Researcher: The target is a PIN domain-containing protein from Methanobrevibacter. Where does the nanobody sit on it?

Modeller: On a patch of helices and adjoining loops. The structures and all effects on binding are computed predictions, not measurements.

Researcher: The target sequence is: MIFLDTSYIIGLIIKNDRYCNISNDIKSNLKNEAKITNITVLIEVLNSLNKYNFHGDVGELVKYLLSCNIFHFLTFDDYQIAINLFKYYDGGINFSDCTILESMQKHGITRIASFDSDFDKIRGIQRIGGV

The starting nanobody, numbered sequentially rather than by an antibody scheme, is: QVQLQESGGGLVQPGGSLRLSCIASGRTSSIKSIGWFRQVPGKERTFVSGINWSSGSTYYVNSVKGRFTISRDRAKNTVYLQMNSLKPEDTAVYYCAAYLKESKKDYWGQGTQVTVSS

Structure prediction before any mutation:
């Protein structure tokens, strides 16, 4: 099972994105793998559409993300753990990424589709981001 | 480079206490926070408690609040985890860790086993 990060999703849906080709290559390699994302990724994706000329159907995009094998709606306790991670990293990992780390830890996920190389510095995480 | 070494693990009965120690050495001036994580076999490491090195501010996951106390001795470059009212679900390998923001890298100790069993 692999966690789908915001940067990977943006590469899939924005044809002028610099990661478009890499995201589509990753998608082909993941077709039979179970997928997880969380509410933070959904929020970031939808907020990013204002920056881009997104011409697709927003409803279909939301359906796609909600159709992951796991869609993690963080609970109060999940956010408390994410806040503790944010304090531990002393702002070196932004809060959105701390919620992703919590989702991954809670569900036993070690692989992430992402173009954020900061995940390479975190023990127990394998980033799938192309070359 | 930072090296971390844990000690103080062992076998205790439910309701018992243990004190873990984490000694930091090497380039410790770059450390901003030291944290304790724990790992049950077959699961990922999970955060337990942390301390900001300069301010002394402490933070805990809810499941250990009121039972565990993290502290530091800056002169000895040592962080302690006092674990009271231990429960069987606290059984794990406990790891000390430091994140160095400048290198964006985690440094980890070898781990110390804590077993809570009658």

Y99I replaces a CDR3 tyrosine that rests against target Tyr88 and Tyr89 and hydrogen-bonds to Tyr88 through its backbone. Would this candidate bind less well than the starting design?

Modeller: Yes, far less well, the prediction says. No reliable pose emerges. Isoleucine may be a poor replacement for a broad, flat ring.

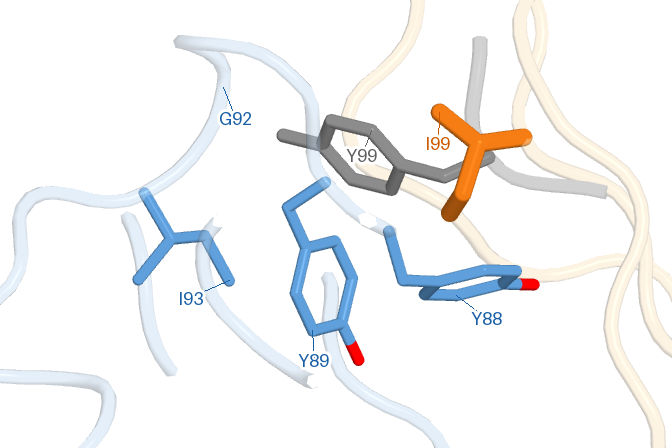
Y99I is shown with the old side chain gray, the new one orange, and target Tyr88, Tyr89, Gly92 and Ile93 blue. Here and below, any dashes link polar atoms that lie close in one sampled model; the text goes by what most predictions agree on, which may be fewer bonds.

Researcher: Y99D swaps that same ring for aspartate. Does it lose affinity?

Modeller: Yes, predicted affinity drops sharply, and the placement is uncertain. A short, charged side chain probably cannot reproduce the aromatic packing.

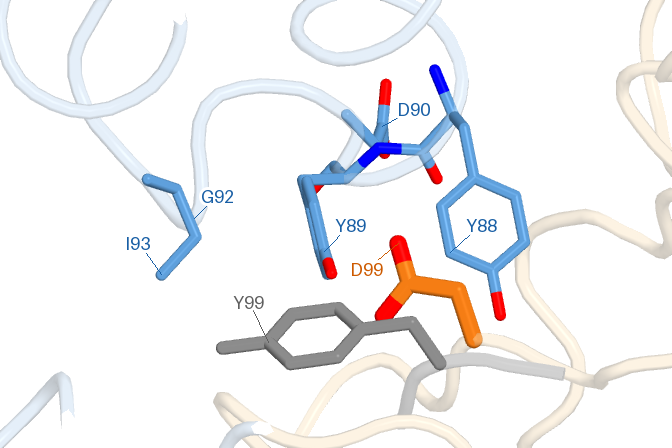
Y99D is overlaid on the earlier pose near target Tyr88, Tyr89 and Asp90.

Researcher: G35F changes a CDR1 glycine that only grazes target Tyr88. Does it undermine what the incumbent, our best design so far, does well?

Modeller: Yes, severely in the model, which finds no convincing arrangement. There may be no room for a ring here.

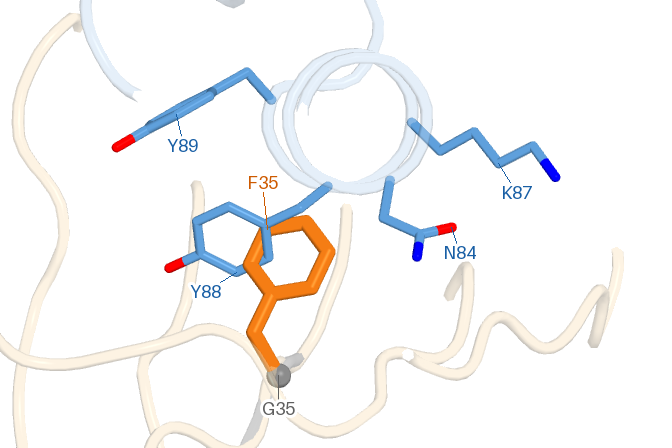
G35F is overlaid on the earlier pose near target Asn84, Lys87, Tyr88 and Tyr89.

Researcher: Ile34 in CDR1 also just brushes target Tyr88. Would I34Q bind less well?

Modeller: No, it is expected to bind about as well, so the incumbent stays. Gln34 hardly meets Tyr88 either, which may explain the tolerance. Elsewhere, gains accompany losses: binder Ser33 adds a hydrogen bond to Tyr88's backbone, for instance, while binder Lys32 leaves target Asp90.

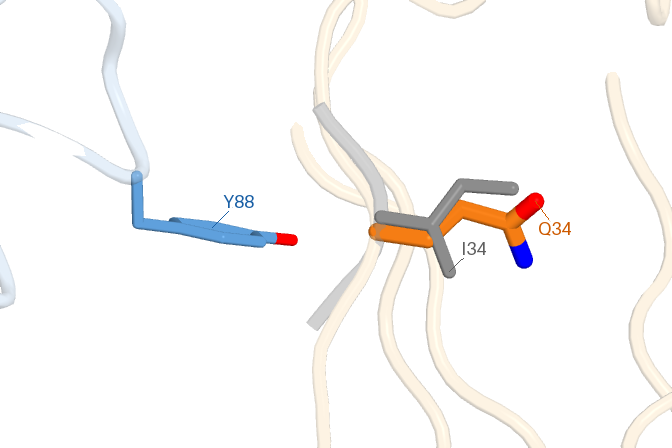
I34Q is shown with target Tyr88.

Researcher: S33N alters the CDR1 serine lying against target Tyr88. Does this candidate lose affinity?

Modeller: No, it makes a large predicted gain and becomes the incumbent. Asn33 keeps the Tyr88 contact and hydrogen-bonds to the backbone of target Lys87, plausibly because its amide reaches farther than serine's hydroxyl. In the framework, Glu44 and Thr46 pick up target Gly124 and Gln105 respectively, while Trp108 loses target Arg123.

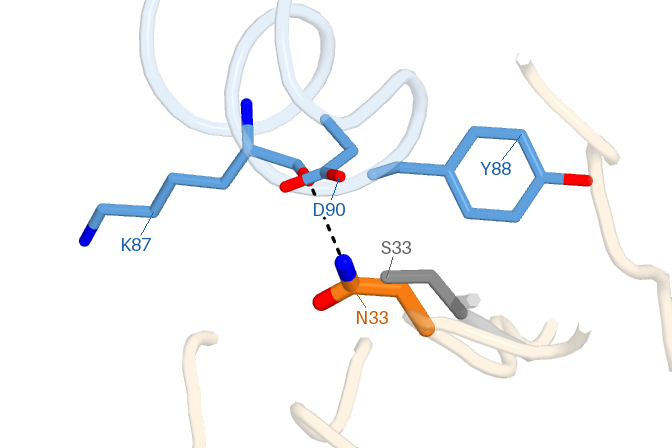
S33N is shown with target Lys87, Tyr88 and Asp90.

Researcher: With Asn33 carried forward, G35V replaces the binder glycine skimming target Tyr88. Does that undermine the interface?

Modeller: Yes, modelled binding is far worse, with no dependable pose. Since valine and phenylalanine both fail, the position probably needs to stay tiny or keep glycine's backbone freedom.

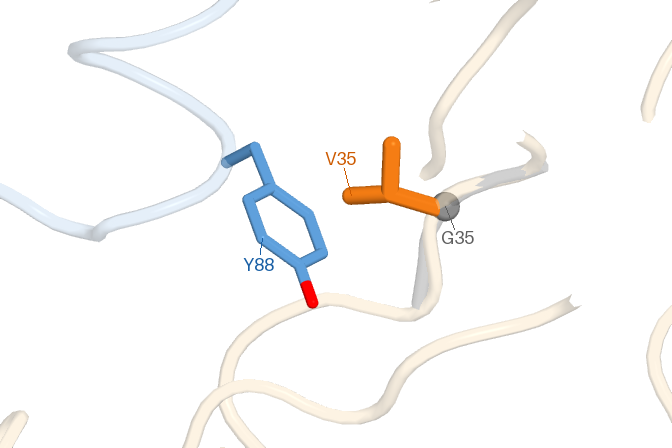
G35V is overlaid on the earlier pose near target Tyr88.

Researcher: Asp106 in CDR3 hydrogen-bonds to target Tyr88. Would D106E bind less well than the incumbent?

Modeller: No, it is predicted to bind better, and it takes over as incumbent. Glu106 hydrogen-bonds to both target Tyr88 and Tyr89, although binder Glu44 loses target Gly124. The extra methylene seems to bring the carboxylate within reach of both tyrosines.

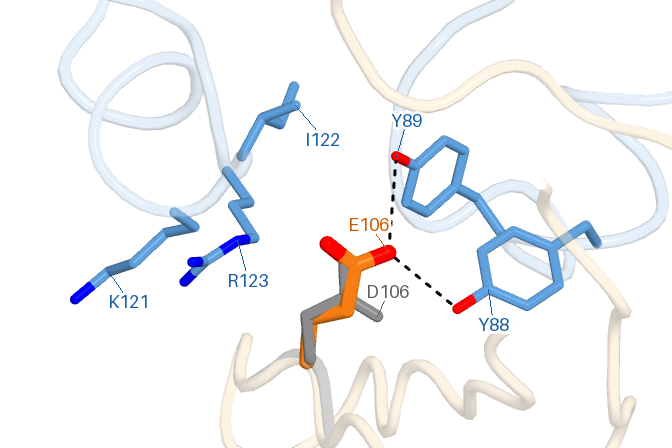
D106E is shown with target Tyr88, Tyr89, Lys121 and Arg123.

Researcher: On that design, A97K replaces a CDR3 alanine nestled against target Tyr88. Is affinity lost?

Modeller: Yes, the computed loss is large, and no trustworthy complex forms. A long, charged lysine probably overfills a space suited to a methyl group.

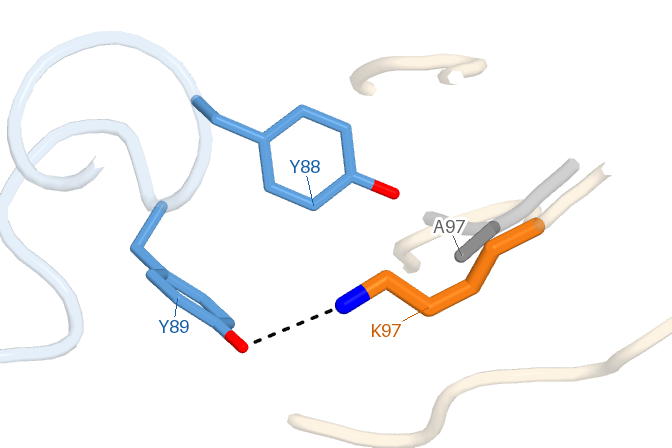
A97K is shown with target Tyr88 and Tyr89.

Researcher: Tyr59 in CDR2 lies across target Asn84, Lys87 and Tyr88, and hydrogen-bonds to Tyr88's backbone. Does Y59S undermine that?

Modeller: Yes, predicted binding weakens. Ser59 retains only the Asn84 contact, apparently being too short to cover the patch or reach the backbone with its hydroxyl.

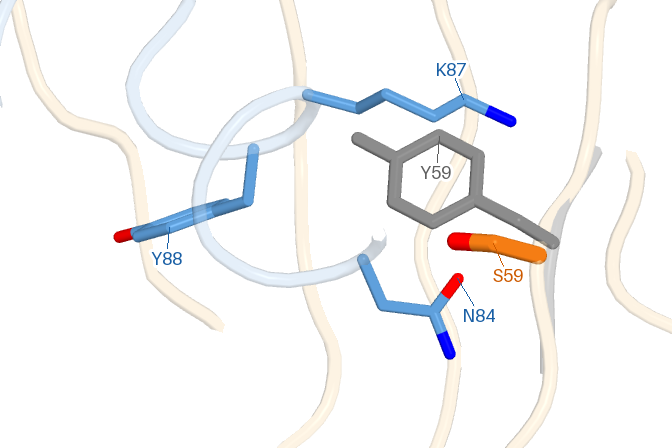
Y59S is shown with target Asn84, Lys87 and Tyr88.

Researcher: Y59E puts glutamate where that tyrosine spans the same residues. Would it bind less well than the incumbent?

Modeller: Yes, far less well in the prediction. Glu59 touches target Asn84 and forms a salt bridge with Lys87, but both it and binder Phe47 lose contact with Tyr88. The charge pair seemingly cannot repay the lost packing and hydrogen bond.

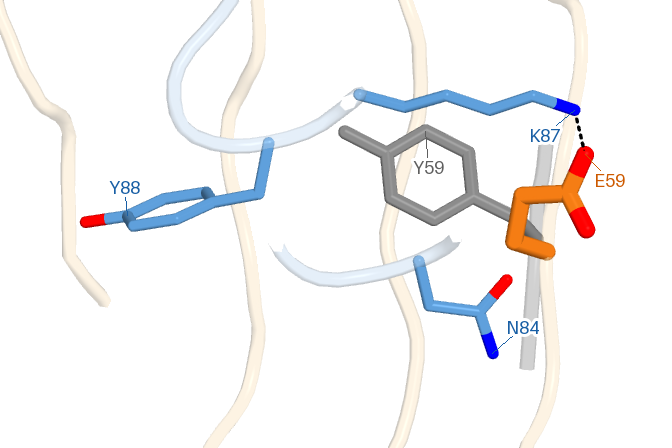
Y59E is shown with target Asn84, Lys87 and Tyr88.

Researcher: N33W removes the CDR1 asparagine that bonds to target Lys87's backbone and leans on Tyr88. Does affinity fall?

Modeller: Yes, it is expected to fall steeply, and the binding geometry is unresolved. Tryptophan is probably too bulky for a spot that accepts serine or asparagine.

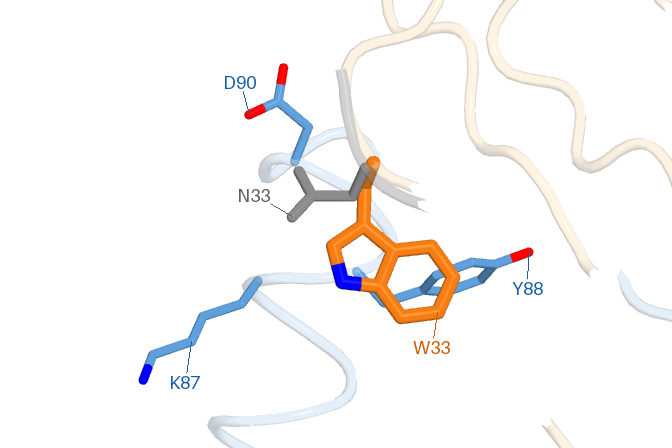
N33W is overlaid on the earlier pose near target Lys87, Tyr88 and Asp90.

Researcher: Binder Tyr99 now contacts target Tyr88, Tyr89 and Gly92. Does Y99R undermine the incumbent's fit?

Modeller: Yes, modelled binding suffers greatly, with no credible pose. Arginine has a flat tip, but its charge and flexibility may make it a poor stand-in for tyrosine.

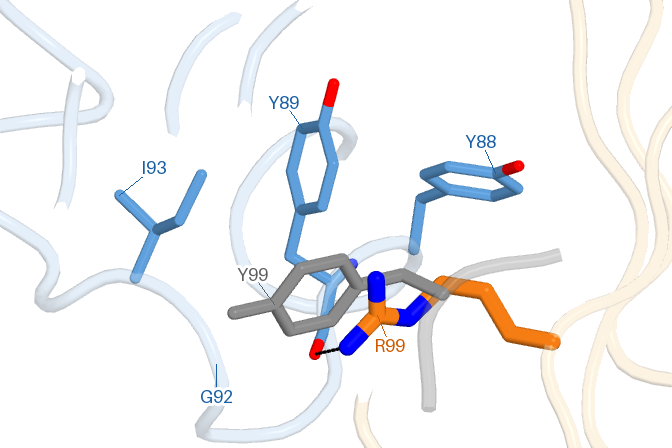
Y99R is shown with target Tyr88, Tyr89, Gly92 and Ile93.

Researcher: E106R reverses the charge of the CDR3 glutamate bonded to target Tyr88 and Tyr89. Would this candidate bind less well?

Modeller: Yes, by a wide computed margin, and it cannot be placed reliably. Arginine cannot accept hydrogen bonds as aspartate and glutamate do, and nearby target Lys121 and Arg123 may repel it.

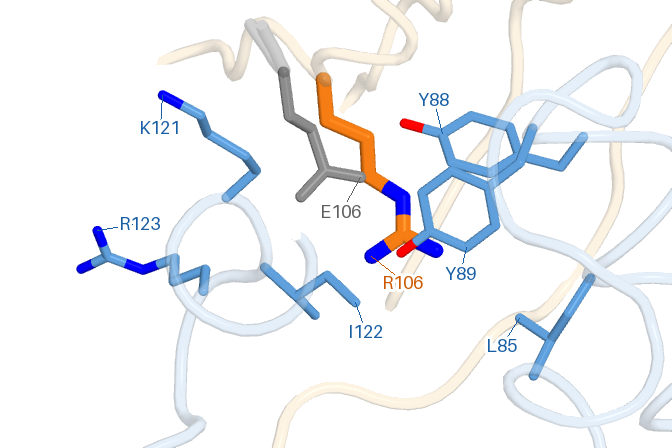
E106R is overlaid on the earlier pose near target Tyr88, Tyr89, Lys121 and Arg123.

Researcher: Lys104 in CDR3 forms a salt bridge with target Asp118 and touches Lys121. Does K104R lose affinity?

Modeller: No, predicted affinity is roughly preserved, though the incumbent keeps its place. Arg104 gives up the Lys121 contact but holds the salt bridge, suggesting that either positive side chain serves.

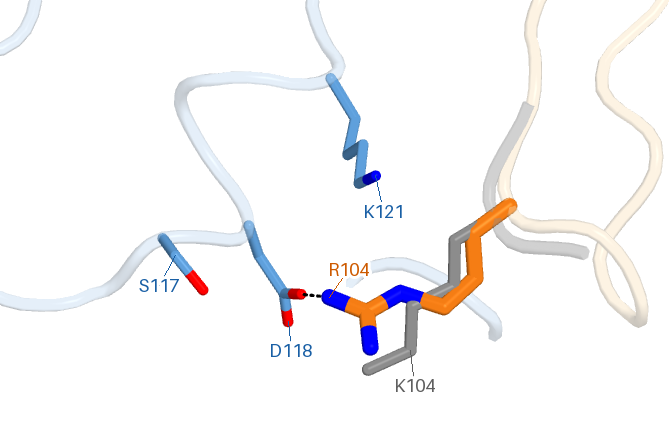
K104R is shown with target Ser117, Asp118 and Lys121.

Researcher: Y99E replaces the binder ring beside target Tyr88, Tyr89 and Gly92 with glutamate. Does it undermine binding?

Modeller: Yes, heavily according to the model, which settles on no clear pose. Like aspartate, glutamate probably offers too little packing surface and is costly to shield from water.

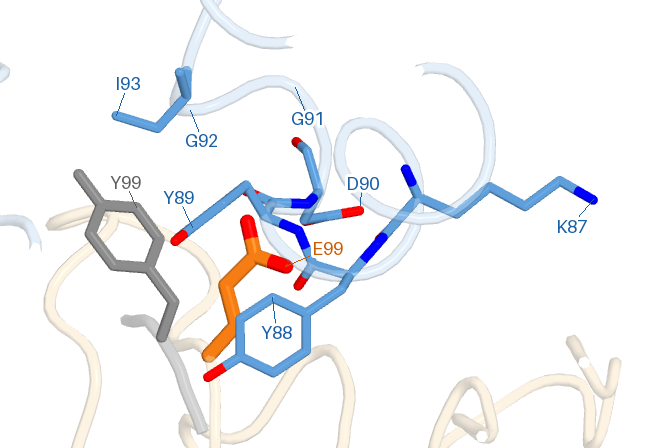
Y99E is overlaid on the earlier pose near target Tyr88, Tyr89, Asp90 and Gly92.

Researcher: Y99I replaces that same ring, now with Asn33 and Glu106 present. Would it bind less well than the incumbent?

Modeller: Yes, it is predicted to bind far less well. This time there is a pose, with Ile99 touching target Tyr88 and Tyr89 but not Gly92. Binder Lys104 takes over Lys101's hydrogen bond and salt bridge to target Asp90, and binder Asn33 replaces Tyr59 in bonding to Tyr88's backbone. Hydrophobicity alone seems insufficient without the ring's shape.

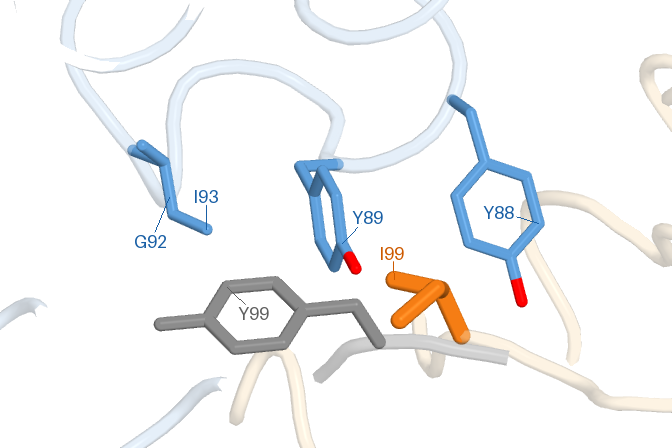
Y99I is shown with target Tyr88, Tyr89, Gly92 and Ile93.

Researcher: Which design is best overall?

Modeller: The one carrying S33N and D106E, predicted to bind far better than the start, with a confidently modelled interface: QVQLQESGGGLVQPGGSLRLSCIASGRTSSIKNIGWFRQVPGKERTFVSGINWSSGSTYYVNSVKGRFTISRDRAKNTVYLQMNSLKPEDTAVYYCAAYLKESKKEYWGQGTQVTVSS

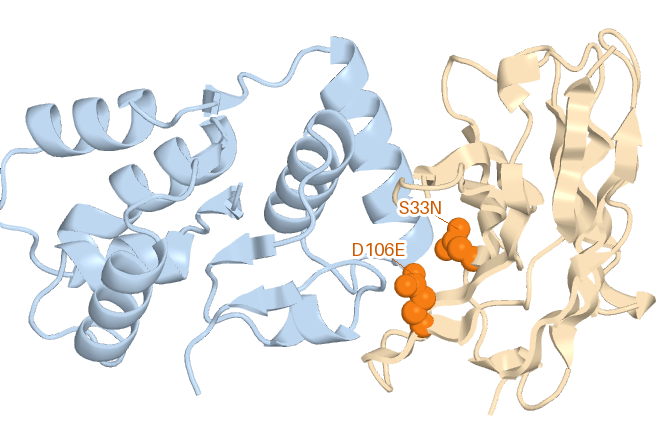
The whole final complex shows the target in pale blue, the binder in pale orange, and the S33N and D106E side chains as orange spheres.

Researcher: What does this target want from a binder?

Modeller: The predictions favor surrounding target Tyr88 and Tyr89 with close packing and well-placed hydrogen bonds. On the binder, that means tyrosines at 59 and 99, asparagine at 33 to reach the target backbone, and glutamate at 106 to engage both target tyrosines. Lysine or arginine at 104 pairs with target Asp118. Binder Phe37 and Phe47 also flank Tyr88, and binder Lys101 pairs with target Asp90, though no substitution tests those positions.

They also favor keeping binder Gly35 and Ala97 small, while position 34 tolerates glutamine. They argue against bulk at 33 or 35, lysine at 97, positive charge at 106, and trading away either Tyr59 or Tyr99, even when a new salt bridge comes in return.